Interviewer: The target is a SnoaL-like polyketide cyclase from Actinomycetes, and the binder is an 86-residue minibinder.

Target sequence: MNTTTRSTNQATYQRLYDAIGSRDLGQIARTVDELFHPDAVFHGGPPDAESAGAAVKTAWTMLLKAFPDISVTVEDTIAEADKVVFRNTVTGTHRGDYRGLPATGKKINYSEMFIIRFADGKVAEGWGIVDLYSQLQQLGVRS

Starting design: SDPADEDLIRRALMVFPQLHGYQLKGAKVTLESMKRYSSDDGIELILYVKLTFKDGGTIKTRYYKIIATRDKDGDIEFDIDEIEEQ

This is the structural model for those sequences.
């Protein structure tokens, strides 16, 4: 069965999670270029990112460097109208420099949620919350 | 000044803004003062920092105490608390 010619917004974004599961930055980058509008916006992302696609590529470059065994588990998916919501759990082992922290060997396990809006079958816009507080606390940063 | 202390300060100041996310416009961190403590198990630096940033056209100022530790194995931890201006 060839599923690349049949897609829904949910199935389209799942291709990105599949590429992330490969832990291949080239495959992730090509998938982002295919799935995202060039002008897509990710709210709350890095203020200097040129686009949502660029922000995603930069984030995964950083994450795979720091956590080579990183894994994303999609816990829930809700699709309605032109949006898909993902609730995820992210795990990994801290093996490289990350946000100023030298590798600690500690494990991360944190939650994230994203709302992704599609237009014409591609990602146009996104919002997200990442539990960075728990992530950093697990790495020895407490507040 | 000890290079290991300088590295610990640098890392603390890199990590500290991460807890505010990407929302802070014009953020500037100033190290106001520092205290150093030693024990058999490593070192502890208490960093008093001032954060300024732009919020809705107004400059906001916050003060923090960062307890930065490096143990004898080289493991680093940070405790960050918002405090009032002293």
């Amino acid at each position: 069965m060839n599923t690349t010619t049949r897609s829904t917004n949910q199935a389209t974004y799942q291709r990105l999670y599949d590429a992330i599961g490969s832990r291949d930055l080239g495959q992730i980058a090509r998938t982002v270029d295919e799935l995202f509008h060039p002008d897509a916006v990710f709210h709350g992302g890095p203020p200097d990112a040129e686009s949502a696609g660029a922000a995603v590529k930069t984030a995964w470059t950083m994450l795979l460097k720091a956590f080579p065994d990183i894994s994303v588990t999609v816990e829930d998916t809700i699709a309605e109208a032109d949006k898909v919501v993902f609730r995820n759990t992210v795990t990994g082992t801290h093996r490289g420099d990350y946000r100023g922290l030298p590798a600690t060997g500690k494990k991360i396990n944190y939650s994230e949620m994203f709302i992704i809006r599609f237009a014409d079958g591609k990602v146009a816009e996104g919002w997200g919350i990442v539990d960075l507080y728990s992530q950093l606390q697990q790495l020895g940063v407490r507040s | 000044s000890d290079p290991a202390d300088e590295d610990l300060i640098r890392r603390a100041l890199m990590v500290f803004p991460q807890l505010h996310g990407y929302q802070l416009k014009g953020a500037k961190v100033t190290l106001e003062s520092m205290k150093r403590y030693s024990s058999d198990d490593g070192i502890e630096l208490i960093l008093y920092v001032k954060l300024t940033f732009k919020d809705g056209g107004t400059i906001k100022t916050r003060y923090y105490k960062i307890i930065a530790t490096r143990d004898k194995d080289g493991d680093i931890e940070f405790d960050i608390d918002e405090i009032e201006e002293q």

How does the binder sit?

Designer: It lies mainly against target loops. On the binder's first helix, Arg11 forms a salt bridge with target Asp97, Met14, Val15 and Gln18 cover the target's Arg99 to Leu101 stretch, and Leu19 meets target Leu136. The binder's fourth strand pairs, backbone to backbone, with target Gly140 and Arg142. All structures and binding effects here are computed, and none of these binders has been made or tested.

Interviewer: Take Met14 to Glu with Glu77 to His. Met14 rests on target Gly100, while Glu77, on the fourth strand, forms salt bridges with target Lys106 and Arg142.

Designer: The variant ranks lower than the start. Glu14 gains contact with target Arg99 and a hydrogen bond to the Gly100 backbone, but His77 only grazes the target. Losing an acid beside basic residues may outweigh the gain.

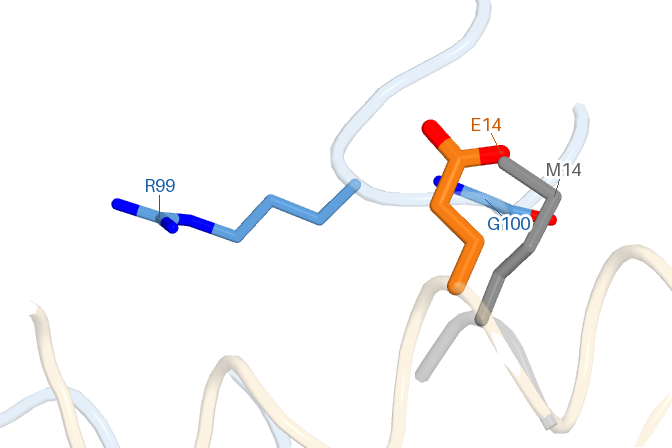
Met14 to Glu by target Arg99 and Gly100, with the old side chain gray, the new one orange and target residues blue. In every panel, a dashed line is a polar contact in that particular model; some don't hold up in repeat predictions, and the text doesn't count them.

Interviewer: What about Arg11 to Lys, Val15 to Arg and Phe78 to Trp? Arg11 holds target Asp97 and the Gly100 backbone, and the other two touch target Leu101 and Val141.

Designer: The calculation strongly disfavors them and gives no reliable pose. Charge and extra bulk probably suit that hydrophobic patch poorly, though no substitution is isolated.

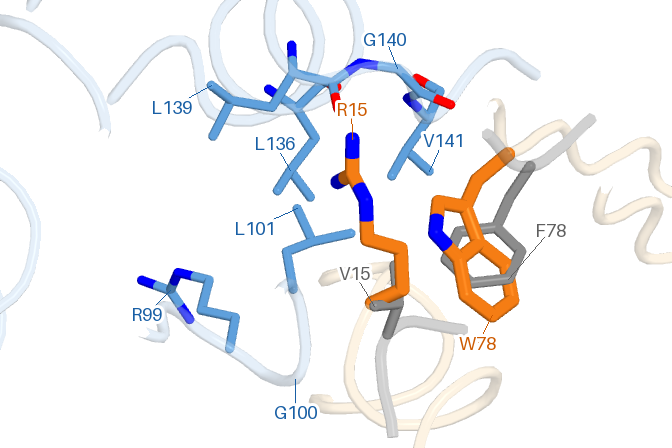
Val15 to Arg and Phe78 to Trp, overlaid on the earlier pose near target Leu101 and Val141.

Interviewer: Suppose that same hydrophobic pair takes Val15 to Ile and Phe78 to Met, while the salt-bridging Glu77 goes to Met.

Designer: Predicted affinity decreases sharply, and the binder's placement is uncertain. Shape may matter as well as hydrophobicity, but the missing acid could also contribute.

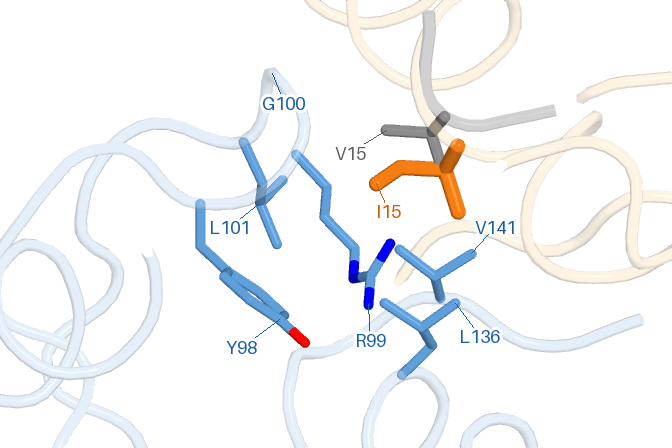
Val15 to Ile among target Gly100, Leu101, Leu136 and Val141.

Interviewer: And Leu19 to Met, Tyr22 to Lys and Phe78 to Tyr? Leu19 touches target Leu136, the loop residue Tyr22 lies along target Gly45, Pro46 and Pro47, and Phe78 covers target Leu101 and Val141.

Designer: This ranks far lower, without a dependable pose. Three packing residues change together, so the cause is unclear.

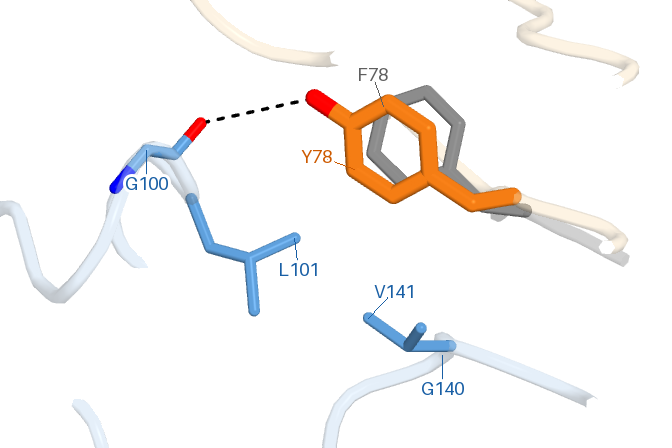
Phe78 to Tyr beside target Leu101, Gly140 and Val141.

Interviewer: Consider Leu24 to Lys in the loop and Asp81 to Ala on the fourth strand. Neither original residue has a steady target contact.

Designer: The calculation favors the pair, and this becomes the working design. Lys24 hydrogen-bonds to the target's Gly44 backbone, while Ala81 makes no steady contact. Binder Gln18 gains a hydrogen bond to the target's Arg99 backbone, and binder His20 one to target Ser143, as Tyr22 leaves the target's prolines. The binder seems to resettle into better polar contacts.

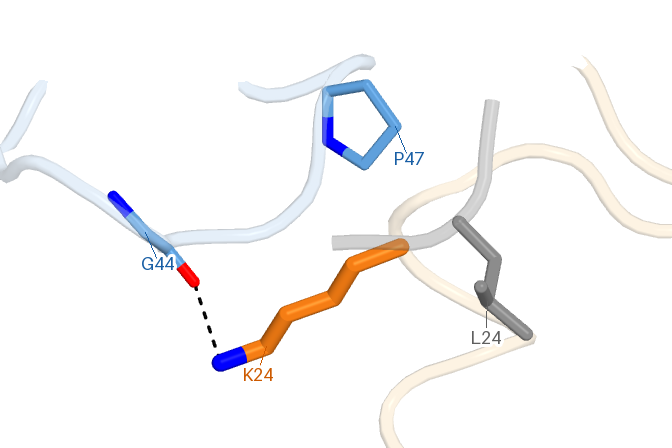
Leu24 to Lys near target Gly44 and Pro47, with the old binder overlaid on the new pose.

Interviewer: From there, how do Met14 to Leu and Phe78 to Leu fare? Met14 lies on target Gly100, and Phe78 on target Leu101 and Val141.

Designer: They rank much lower, and no trustworthy pose emerges. Leucine may not fill the space of the flat ring, although the change at 14 could share the blame.

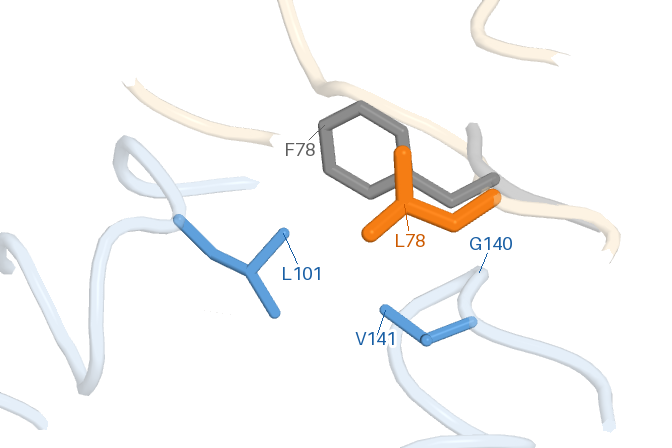
Phe78 to Leu, placed on the earlier pose by target Leu101, Gly140 and Val141.

Interviewer: What of Gln18 to Ser and Tyr22 to Glu? Gln18 hydrogen-bonds to target Arg99, and Tyr22 now has no steady partner.

Designer: Predicted affinity increases, and both enter the working design. Glu22 forms a salt bridge with target Arg99, while Ser18 still touches and hydrogen-bonds to it. Binder Val15 gains a backbone hydrogen bond there too, though Lys24 lets go of target Gly44. An acid facing arginine is a plausible reason, perhaps with the smaller serine making room.

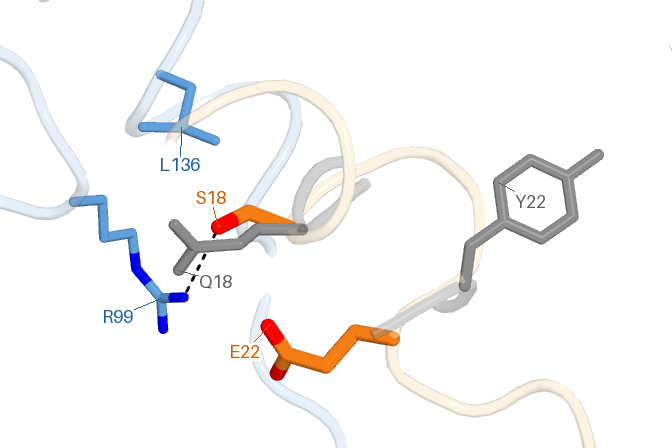
Gln18 to Ser and Tyr22 to Glu, with target Arg99 and Leu136.

Interviewer: Take Lys25 to Arg in the loop and Lys65 to Arg on the third strand. Neither lysine steadily touches the target.

Designer: The variant is disfavored by the calculation. The arginines find no steady partners either, and binder Asp79 loses its salt bridge to target Arg142. The contacts don't show how these substitutions cause that.

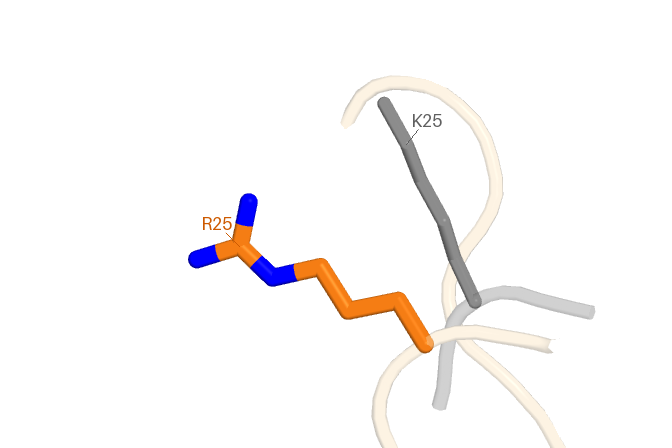
Lys25 to Arg, with no target residue near enough to draw.

Interviewer: How about Arg11 to Asn, His20 to Leu and Phe78 to Met? These currently engage target Asp97, Ser143 and the Leu101 and Val141 patch, respectively.

Designer: Predicted affinity decreases greatly, with no credible pose. Asparagine cannot form a salt bridge, leucine's side chain cannot hydrogen-bond and methionine lacks a ring. Any of these might matter.

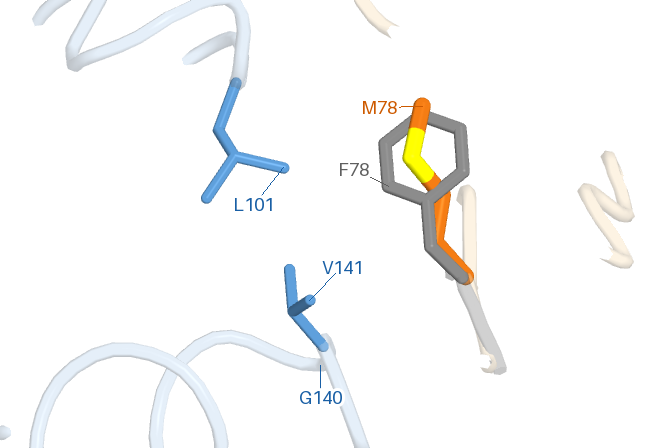
Phe78 to Met, superimposed on the earlier pose near target Leu101, Gly140 and Val141.

Interviewer: On the fourth strand, Ile76 rests against target Pro102 and Asp79 pairs with target Arg142. What happens with Ile76 to Ser and Asp79 to Tyr?

Designer: The variant ranks far below the working design and cannot be placed reliably. Giving up both hydrophobic cover and a charge pair probably loosens the strand's hold.

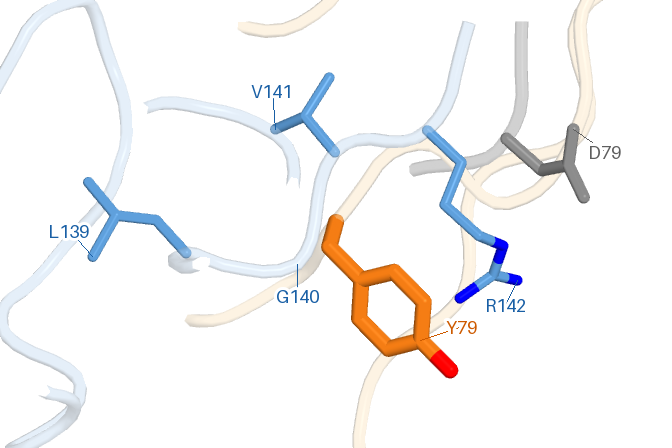
Asp79 to Tyr, overlaid on the earlier pose beside target Val141 and Arg142.

Interviewer: And Val15 to Ser, Glu22 to Asp and Asp79 to Ser? Val15 touches target Leu101 and Val141, while the acids pair with target Arg99 and Arg142.

Designer: These are heavily disfavored by the calculation, and the pose is uncertain. Serine offers little to a hydrophobic patch and has no charge, and aspartate has less reach than glutamate, so several contacts may suffer together.

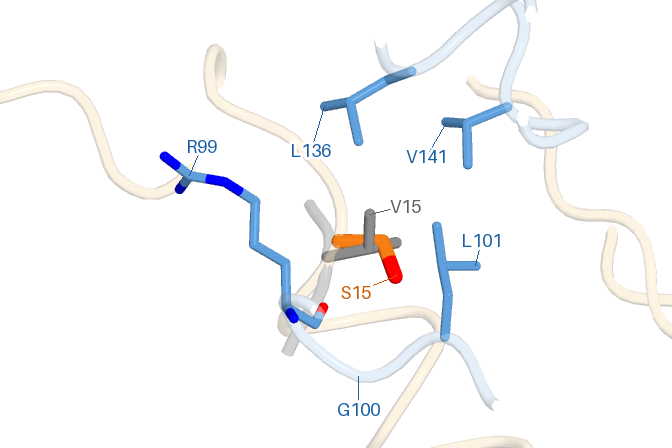
Val15 to Ser, set on the earlier pose near target Leu101, Leu136 and Val141.

Interviewer: Consider Phe16 to Val, Pro17 to Asn and Ile76 to Leu. The first two are helix residues without steady target contacts, and Ile76 touches target Pro102.

Designer: This ranks higher and becomes the working design. Leu76 keeps the proline contact, and Val16 and Asn17 stay off the target. Binder Met14 now reaches target Arg99, but Val15's backbone bond, His20's hydrogen bond and Glu77's salt bridge to target Lys106 disappear. The contacts hardly explain the gain. Removing a proline may relax the helix.

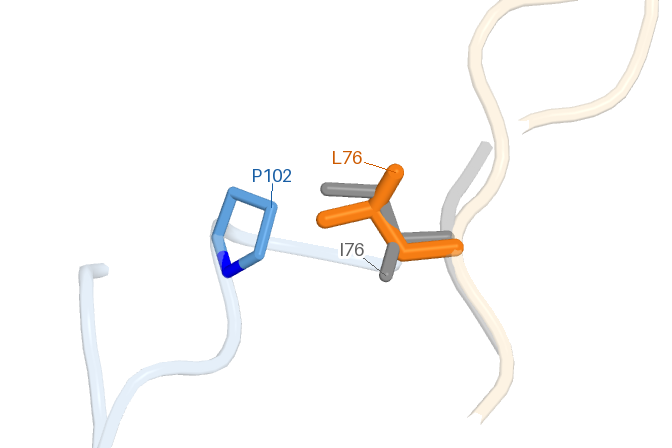
Ile76 to Leu next to target Pro102.

Interviewer: What about Met14 to Lys, Gln23 to Asn and Leu76 back to Ile? Met14 touches target Arg99 and Gly100, loop residue Gln23 hydrogen-bonds to the target's Gly44 backbone, and Leu76 meets target Pro102.

Designer: Predicted affinity is essentially unchanged, so the working design stays. Lys14 keeps only Gly100, while Asn23 and Ile76 preserve their predecessors' contacts. Unless effects cancel, this hints that the previous gain owes more to positions 16 and 17 than to 76.

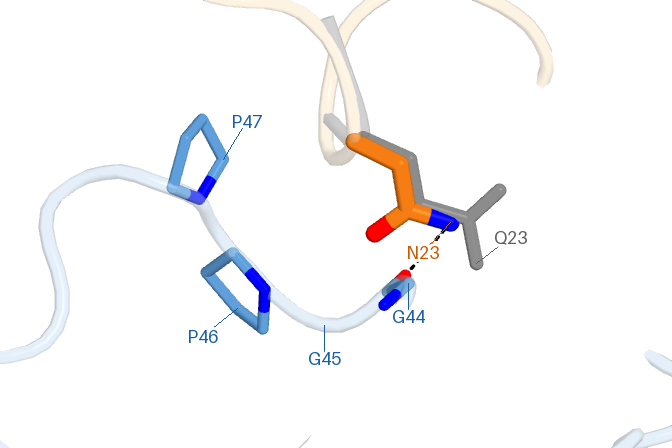
Gln23 to Asn beside the target loop from Gly44 to Pro47.

Interviewer: Suppose Glu77 goes to Val and Phe78 to Tyr. Glu77 now just brushes target Gly140, and Phe78 still covers target Leu101 and Val141.

Designer: That ranks lower. Val77 also just brushes Gly140. Tyr78 keeps the backbone pairing and Leu101 but loses Val141, while binder Asp71 and Asp75 pick up target Lys106 and Thr104. The hydroxyl may fit the hydrophobic patch poorly, though valine's part is unknown. Tyrosine here is at least compatible with a pose.

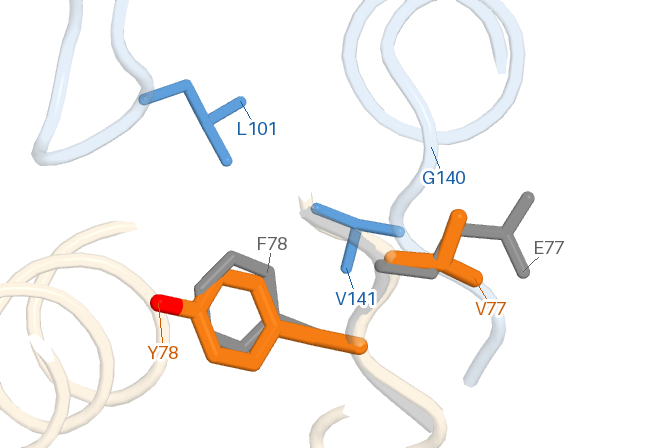
Phe78 to Tyr and Glu77 to Val, with target Leu101, Gly140 and Val141.

Interviewer: How do Glu77 to Asn and Ile80 to Trp fare? Glu77 has only that light touch, and Ile80 pairs through its backbone with target Arg142.

Designer: Predicted affinity decreases steeply, and no convincing pose remains. A bulky tryptophan could disturb the strand pairing, and asparagine tends to suit strands poorly.

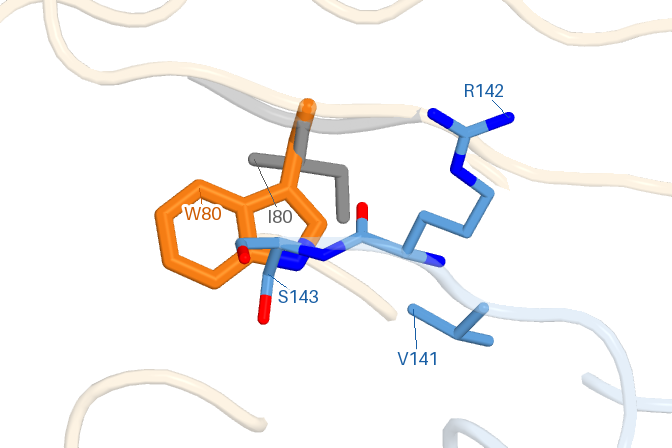
Ile80 to Trp, overlaid on the earlier pose by target Val141, Arg142 and Ser143.

Interviewer: And Arg11 to Glu, Leu19 to Met and Glu22 to Asn? Their present partners include target Asp97, Leu136 and Arg99, respectively.

Designer: The calculation strongly disfavors the set, leaving the placement unresolved. Glu11 would put acid against acid and Asn22 would remove a charge pair, so electrostatics is a likely cause. Methionine's share is unknown.

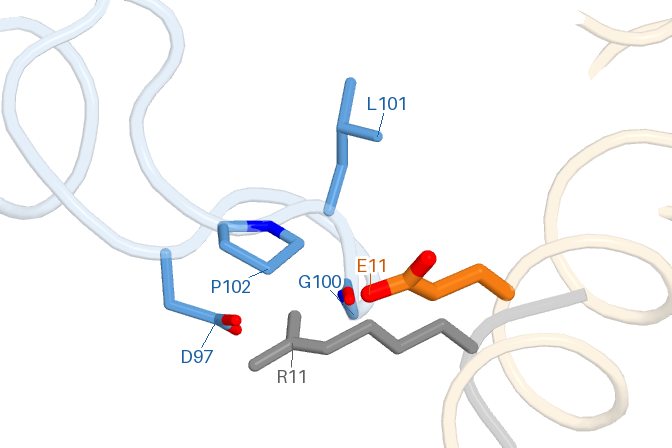
Arg11 to Glu near target Asp97, Gly100 and Pro102.

Interviewer: What about Glu22 to Pro and Glu77 to Ser? Glu22 has its salt bridge to target Arg99, and Glu77 skims target Gly140.

Designer: The variant ranks much lower. Ser77 skims Gly140 as before, but Pro22 has no steady contact, and binder Ser18 loses its hydrogen bond to target Arg99. The weakened hold on that arginine is the likeliest reason, and proline may also distort the loop.

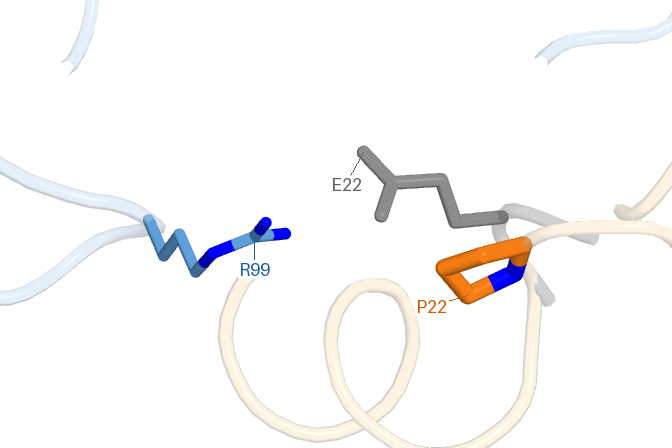
Glu22 to Pro beside target Arg99.

Interviewer: Which design comes out best overall?

Designer: The one carrying Phe16 to Val, Pro17 to Asn, Gln18 to Ser, Tyr22 to Glu, Leu24 to Lys, Ile76 to Leu and Asp81 to Ala. It ranks far higher than the start, with a confidently predicted interface.

Final design: SDPADEDLIRRALMVVNSLHGEQKKGAKVTLESMKRYSSDDGIELILYVKLTFKDGGTIKTRYYKIIATRDKDGDLEFDIAEIEEQ

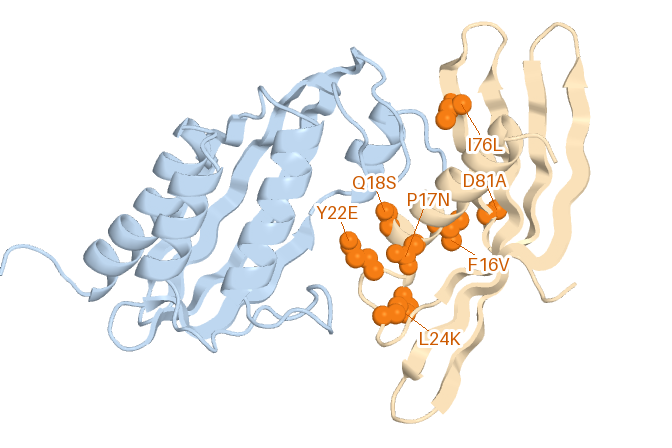
The final complex, with the target pale blue, the binder pale orange and side chains that differ from the start as orange spheres.

Interviewer: So what does this target want from a binder?

Designer: The predictions favor a hydrophobic center flanked by matched charges. Binder Val15 and Phe78 cover target Leu101 and Val141, Leu19 meets target Leu136, and leucine or isoleucine at 76 rests on target Pro102. Binder positions 78 and 80 pair their backbones with target Gly140 and Arg142. Around these, arginine at 11 faces target Asp97, glutamate at 22 and serine at 18 hold target Arg99, and an amide at 23 reaches the target's Gly44 backbone. A helix without proline at 17 may also help.

The predictions argue against replacing Phe78, putting polar or charged residues at 15, adding bulk at 80, and removing the charges at 11, 22 or 79. Every variant changes several residues at once, so these preferences for single positions remain inferences.